# Side-chain changes in a nanobody against SdhE

SdhE is a small assembly factor that helps attach FAD to succinate dehydrogenase. The site considered here combines helices and loops of its folded body with its C-terminal stretch.

Target sequence: MTGLILSSAELDPRRRRILFRCWHRGIREMDLILGQFAEAEIAQMDEATLDELERIMSEEDQDLVKYITGASPVPAHLQTPLFERIAACRPDFSPVTLEGLGRSE

Starting nanobody: QVQLVETGGGLVQPGGSLKLSCAASGSIDVILAEGWYRQAPGKQRELVATMNYNGSTKSEDSVKGRFTISRDNAKNTVYLQMNSLKPEDTAVYYCNALILSDGSRDYWGQGTQVTVSS

In silico complex, binder last:
């Protein structure tokens, strides 16, 4: 990363709110998936992509995690390039990283 | 409940190969990530390689190019192919799976000993 991530504290209010919501979903696994994805990409998203991200974020977390992991088929309204990028991201689930986020026990 | 069982450990000469298997059984809803860790005597458990639900992998620098993680979804089994083994690879190898059920949980196998000779 060339500096865009280093300036994440300078995000506009909309992007900061969306990033906060990505990290505070209510299911830990969704926090890790969406939070890490948004952390890496939100500074580069145009307004239309932000609109799409908010639509994806409106899905129930229990369903969304199954779509992202492939446990359930992806419904047509989520078959978009943005969703494909979210599903392809590489969230860090390792025990070392999860210590910083709390352990599931 | 989910149970992880490792197999494939053993004694091998330097430069040799082993393939570890980790079979998962029980009530498995969503597997978020799977991985292999190792612990040598007197050392902390360290990451060897992981695989996320989308097949993307990460491995420790000291094993890159030598160890390959793979998965057979039909058998709920993850593998660690270990090539060009060195005495430094001697350790107990544990598999790990992060599985969503009622909340996400880490599951660990019992471990399998890998000894690279002498």
């Amino acid at each position: 990363m060339t500096g865009l991530i280093l300036s994440s504290a300078e995000l506009d209010p909309r992007r900061r709110r969306i990033l906060f919501r990505c990290w505070h979903r209510g299911i830990r696994e969704m926090d890790l998936i969406l939070g890490q994805f948004a952390e890496a990409e939100i500074a580069q998203m145009d307004e239309a992509t932000l609109d799409e991200l908010e639509r994806i974020m409106s899905e129930e977390d229990q369903d969304l995690v199954k779509y992202i992991t492939g446990a359930s088929p992806v419904p047509a309204h989520l078959q978009t390039p943005l969703f494909e990028r979210i599903a392809a991201c590489r969230p860090d689930f390792s025990p070392v990283t999860l210590e910083g986020l709390g352990r599931s026990e | 409940q989910v149970q992880l069982v490792e197999t494939g450990g053993g004694l091998v000469q330097p430069g040799g190969s082993l393939k570890l298997s980790c079979a998962a059984s029980g009530s498995i809803d969503v597997i978020l990530a799977e991985g292999w860790y190792r612990q040598a005597p007197g050392k902390q458990r360290e990451l060897v390689a992981t695989m996320n639900y989308n097949g993307s992998t990460k491995s420790e620098d000291s094993v890159k190019g030598r160890f390959t993680i793979s998965r057979d979804n039909a058998k709920n089994t993850v593998y660690l192919q270990m090539n060009s083994l060195k005495p430094e690879d001697t350790a107990v190898y544990y598999c790990n799976a992060l599985i969503l059920s009622d909340g996400s949980r880490d599951y660990w196998g019992q471990g399998t000993q890998v000894t690279v000779s002498s």

All structures and outcomes below are computed predictions, untested by experiment. Each candidate was made from, and compared with, the best design up to that point, called the current lead.

## Y53I, S56N and L100M

The first candidate changed binder Tyr53 and Ser56 in CDR2 and Leu100 in CDR3. Their contacts were unknown, since the starting design could not be placed reliably on SdhE. The changes rendered the binder less sticky in the prediction. Its placement remained uncertain, so contacts offered no explanation.

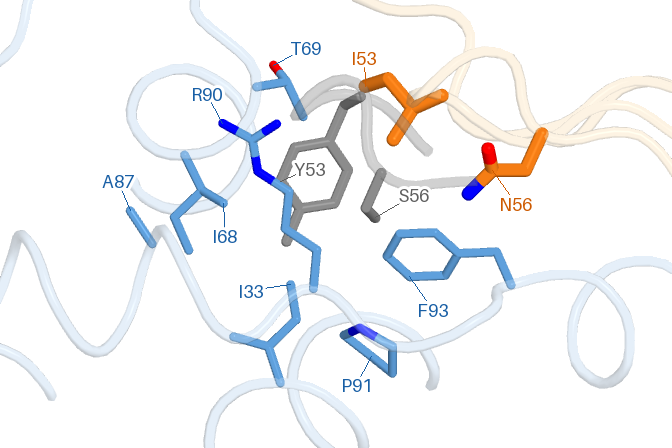
Y53I and S56N, with old side chains in gray, new ones in orange, and target residues including Ile68, Arg90 and Phe93 in blue. Here and below, any dashes link polar atoms that lie close in one sampled model; the discussion ignores those that don't recur across predictions.

## L32D

Binder Leu32 in CDR1, also without known partners, became a negatively charged aspartate. Placed in the current lead, L32D shifted predicted binding unfavorably. Neither design had a dependable pose to show why.

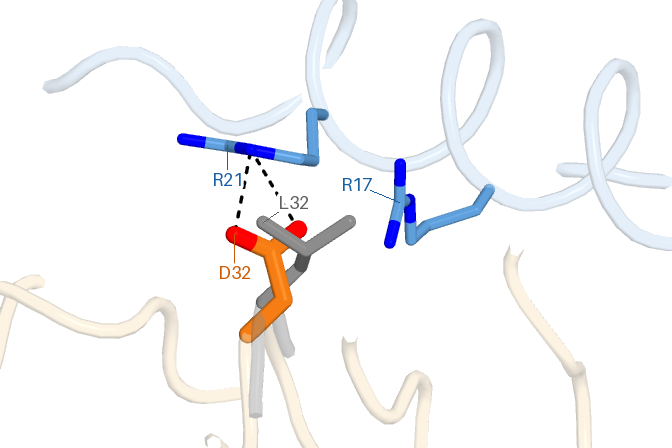
L32D near target Arg17 and Arg21, with the old binder laid onto the new pose.

## D106M

Binder Asp106 in CDR3, whose contacts were likewise undefined, became methionine. All told, this candidate was predicted to bind far more strongly, and it became the current lead. A credible pose emerged, with Met106 resting against target Val96, Thr97 and Gly100. Removing the negative charge probably helped, since a carboxylate is costly to bury against uncharged residues.

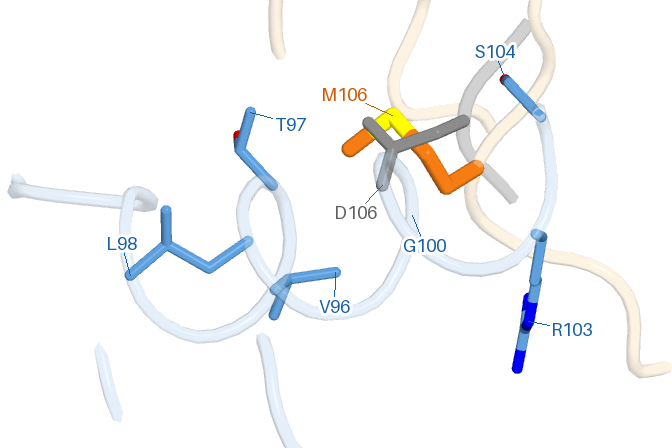
D106M with target Val96, Thr97 and Gly100.

## V30F, N54W and L98N

Binder Val30 touched target Val65, Lys66 and Thr69, while binder Asn54 hydrogen-bonded to the backbone of target Ala87, Ala88 and Cys89. Binder Leu98 lay against target Glu29 and Phe93. Replacing all three lowered modelled affinity.

The pose moved: Phe30 met target Thr69 and Ala71, Trp54 leaned on target Arg90, and Asn98 hydrogen-bonded to the backbone of target Phe93. Binder Tyr37, Thr50 and Asn52 gained contacts, but Tyr53 lost target Ile68 and Pro91. That loss, or the missing Asn54 bonds, may have outweighed the gains.

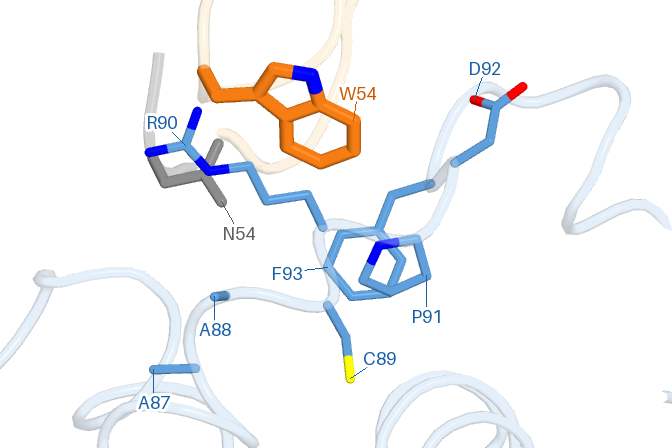
N54W beside the target stretch from Ala87 to Phe93.

## I31V, Y53L and R105S

Binder Ile31 only grazed target Thr69, Tyr53 nestled among target Ile68, Thr69, Pro91 and Phe93, and Arg105 formed a salt bridge with target Glu29. In the current lead, these changes shifted predicted binding sharply for the worse. No reliable pose remained. Losing the aromatic ring or the arginine could have contributed, but their effects were not separated.

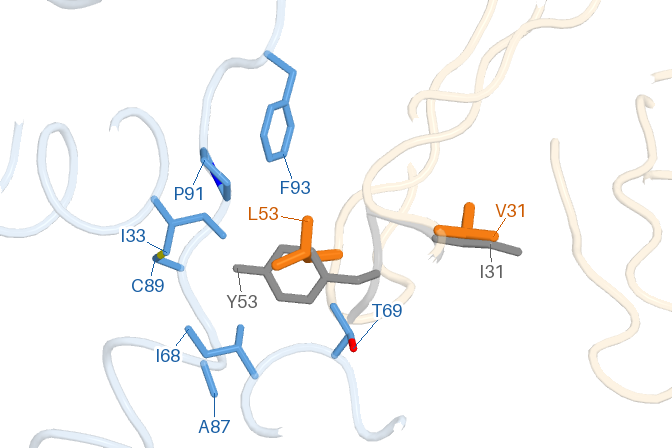
Y53L and I31V with target Ile68, Thr69, Pro91 and Phe93.

## R105W

This candidate changed only binder Arg105, which lay along target Glu29 and paired with its charge. Overall, it was computed to bind far more weakly, and its placement became uncertain. A rigid, neutral indole was probably a poor substitute for a flexible, polar side chain beside a glutamate.

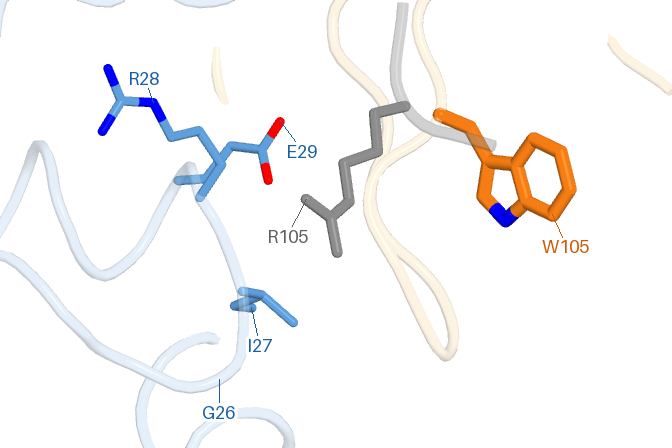
R105W with target Gly26, Ile27, Arg28 and Glu29.

## V30M

Binder Val30, against target Val65, Lys66 and Thr69, became methionine. The change left the modelled binder much less sticky, with no settled pose. Together with the earlier phenylalanine candidate, this suggested that the position suited a compact side chain.

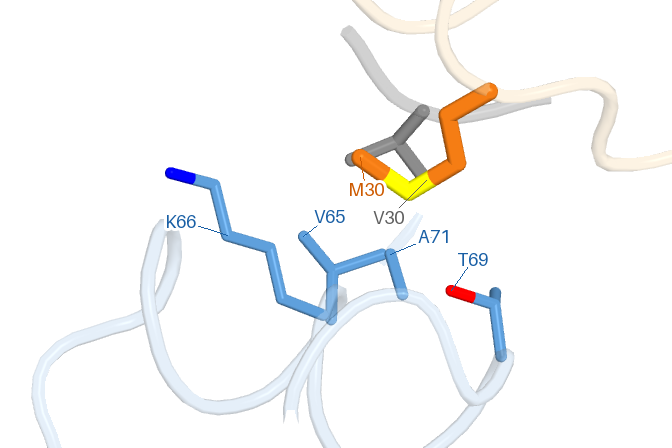
V30M with target Val65, Lys66, Thr69 and Ala71.

## N52H, S56K and L100A

Binder Asn52 hydrogen-bonded to the target backbone at Pro91 and touched Phe93. Binder Ser56 met target Arg90, and Leu100 covered target Ile27, Glu29 and Val65. Introduced together, the changes moved expected affinity steeply downward, and the new contacts could not be defined. A lysine near Arg90 might have caused repulsion, and alanine offered less nonpolar surface, but no single cause was isolated.

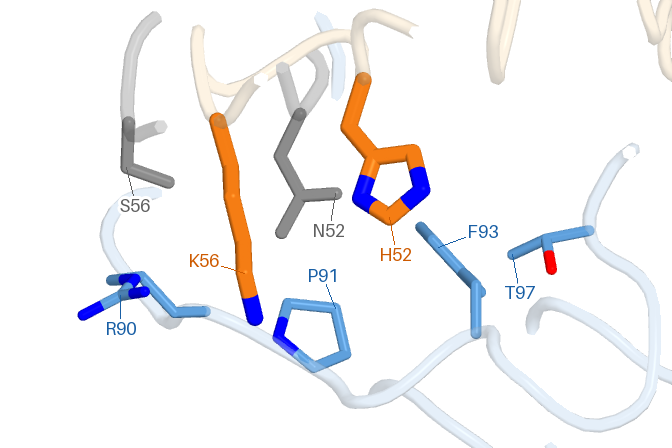
N52H and S56K with target Arg90, Pro91 and Phe93.

## N54K

Binder Asn54, bonded to the target backbone from Ala87 to Cys89, became lysine. The resulting candidate was predicted to bind far more weakly and lacked a trustworthy pose. Asparagine's short amide can both donate and accept hydrogen bonds, an arrangement that a long lysine probably could not reproduce.

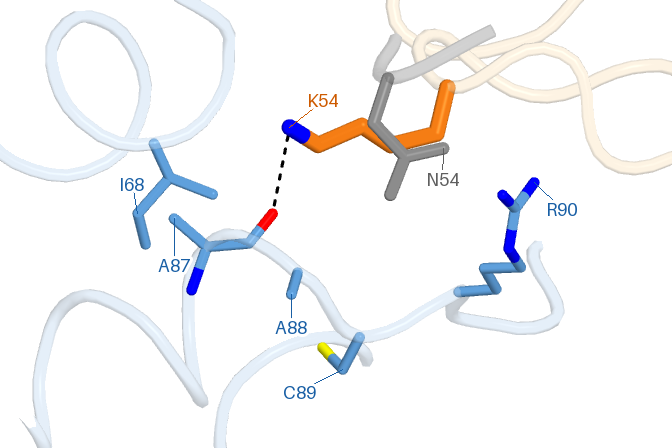
N54K with target Ala87, Ala88, Cys89 and Arg90.

## Y53G

This change removed the side chain of binder Tyr53 from among target Ile68, Thr69, Pro91 and Phe93. It made the binder far less sticky in the model, and no clear pose survived. Glycine likely left this largely nonpolar pocket empty and may also have loosened CDR2.

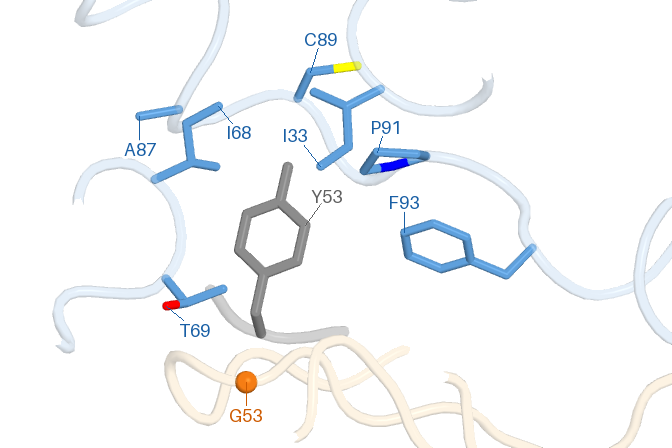
Y53G with target Ile68, Thr69, Pro91 and Phe93.

## V30F, N54R and L100V

Binder Val30 and Leu100 both touched the surface around target Val65, while Asn54 held the target backbone around Ala88. Built into the current lead, the replacements shifted computed binding very unfavorably. The binder could no longer be placed with confidence. Given N54K, losing the amide was a plausible cause, though the other changes may have contributed.

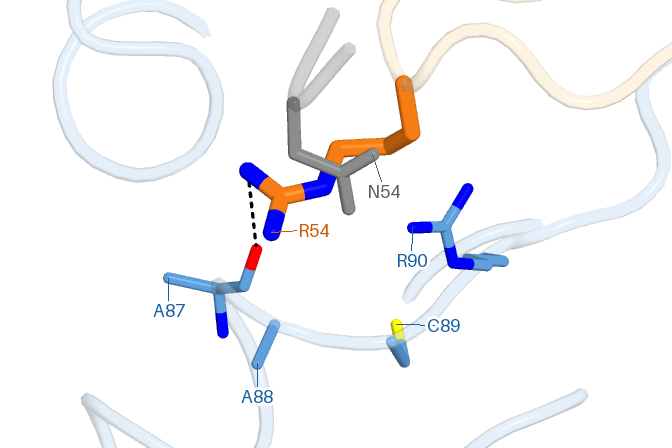
N54R with target Ala87, Ala88, Cys89 and Arg90.

## M106K

Binder Met106, resting on target Val96, Thr97 and Gly100, became lysine. On balance, this candidate was predicted to bind more strongly, and it became the current lead.

Lys106 kept the contact with target Thr97 and hydrogen-bonded to the backbone of Val96 and Glu99. The pose shifted, bringing binder Tyr37 and Arg45 onto target Leu98, and binder Lys58 onto target Asp92. Binder Val30 lost target Lys66, Leu100 lost target Ile27, and the Arg105 salt bridge broke, suggesting that it had been dispensable. Lysine probably suited the site by combining a methionine-like stem with a tip that donates hydrogen bonds to carbonyls.

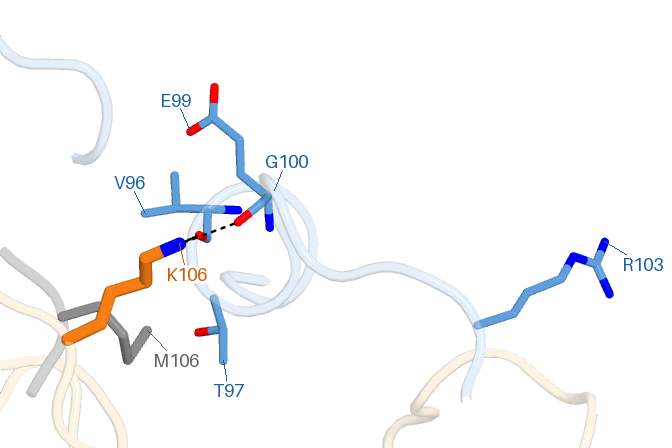
M106K with target Val96, Thr97, Glu99 and Gly100.

## N54T

Binder Asn54, now bonded to the backbone of target Ala87 and Cys89, became threonine. This rendered the modelled binder much less sticky and left its pose unresolved. Polarity alone was apparently insufficient, perhaps because the shorter, branched threonine lacked the amide's reach.

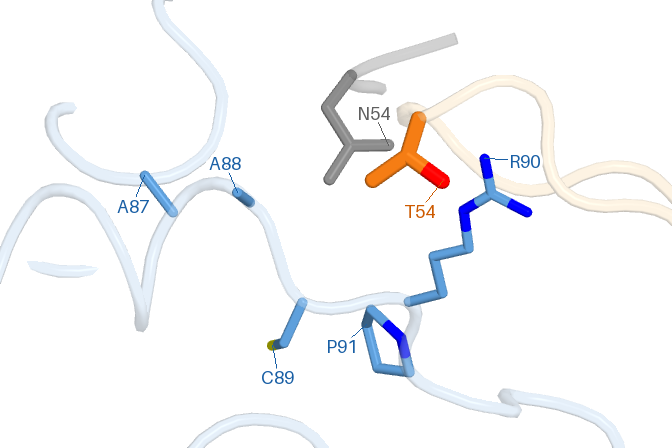
N54T with the target stretch from Ala87 to Pro91.

## Y53M

Binder Tyr53, still among target Ile68, Thr69, Pro91 and Phe93, became methionine. In the current lead, Y53M reduced predicted affinity greatly, leaving no dependable pose. As the isoleucine and leucine candidates had hinted, a nonpolar chain seemed unable to replace a broad, flat ring.

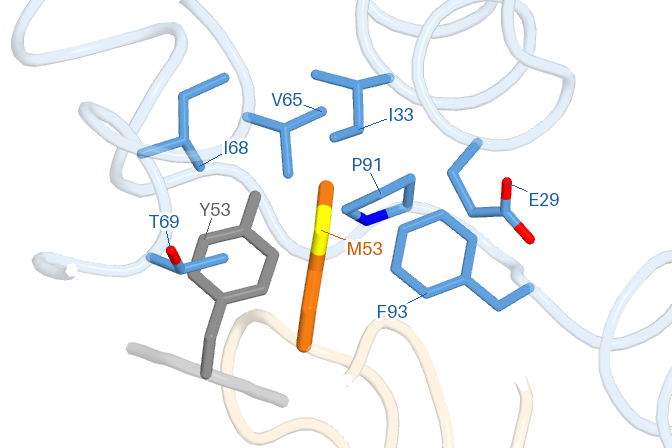
Y53M with target Ile33, Ile68, Pro91 and Phe93.

## K106E

This change reversed the charge of binder Lys106, which touched target Thr97 and bonded to the backbone of Val96 and Glu99. All told, the candidate was expected to bind far more weakly. As with the original aspartate, no convincing pose was found. Carboxylates cannot donate hydrogen bonds to carbonyls, and target Glu99 may have added repulsion.

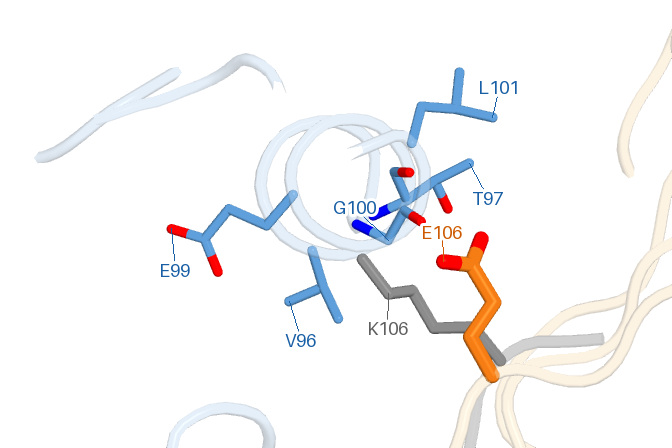
K106E with target Val96, Thr97 and Glu99.

## N52F, Y53W and S56G

Binder Asn52 bonded to the target backbone at Pro91 and touched Phe93, Tyr53 occupied its pocket beside target Ile68, and Ser56 lay against target Arg90. Together, the changes made the binder far stickier in the prediction, and this candidate became the current lead.

Phe52 traded the backbone bond for packing against target Arg90, Pro91 and Phe93. Trp53 kept the tyrosine's partners, reached target Ile33, Ala87 and Cys89, and hydrogen-bonded to the backbone of Ile68 and Ala87. Gly56 only brushed target Arg90. Elsewhere, binder Tyr37 gained a hydrogen bond to target Thr97, while binder Lys58 and Leu98 lost target Asp92 and Val96, respectively. Fuller aromatic packing was the likely benefit, although no one change could be credited.

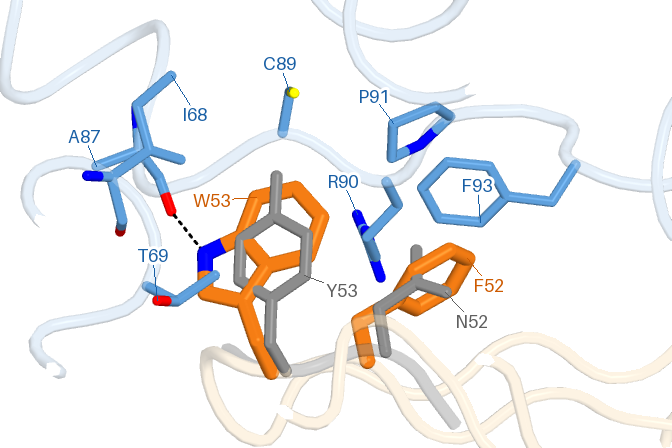
Y53W and N52F with target Ile68, Ala87, Arg90, Pro91 and Phe93.

## The resulting design

The best design carried N52F, Y53W, S56G and D106K, the last reached by way of methionine. It had a confidently modelled interface and was predicted to bind far better than the start.

Final sequence: QVQLVETGGGLVQPGGSLKLSCAASGSIDVILAEGWYRQAPGKQRELVATMFWNGGTKSEDSVKGRFTISRDNAKNTVYLQMNSLKPEDTAVYYCNALILSDGSRKYWGQGTQVTVSS

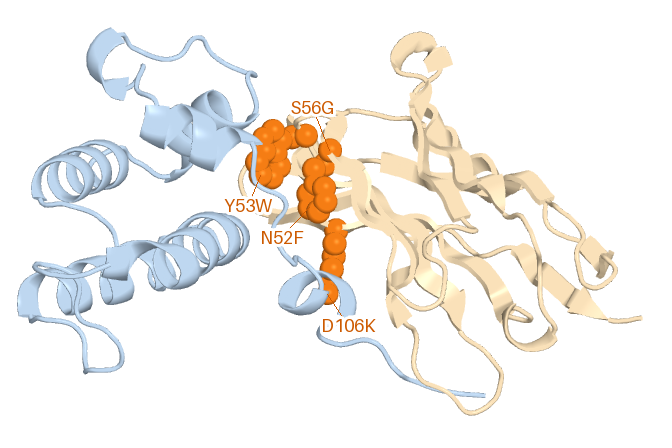
The final complex, with the target in pale blue, the binder in pale orange and side chains that differ from the start as orange spheres.

## What SdhE wanted from a binder

The predictions favored an aromatic anchor at binder position 53, in the pocket lined by target Ile68, Pro91 and Phe93, best realized as tryptophan alongside Phe52 and Gly56. They also favored side chains that bonded to the target's backbone: Asn54 at target Ala87 to Cys89, and Lys106 at target Val96 and Glu99. In support, binder Leu32 and Leu98 covered target Phe93, Leu100 met target Val65, and framework Tyr37 and Trp108 lay against target Thr97.

The predictions disfavored a nonaromatic residue at binder position 53, every tested replacement of Asn54, an acid at 32 or 106, extra bulk at 30, and tryptophan at 105.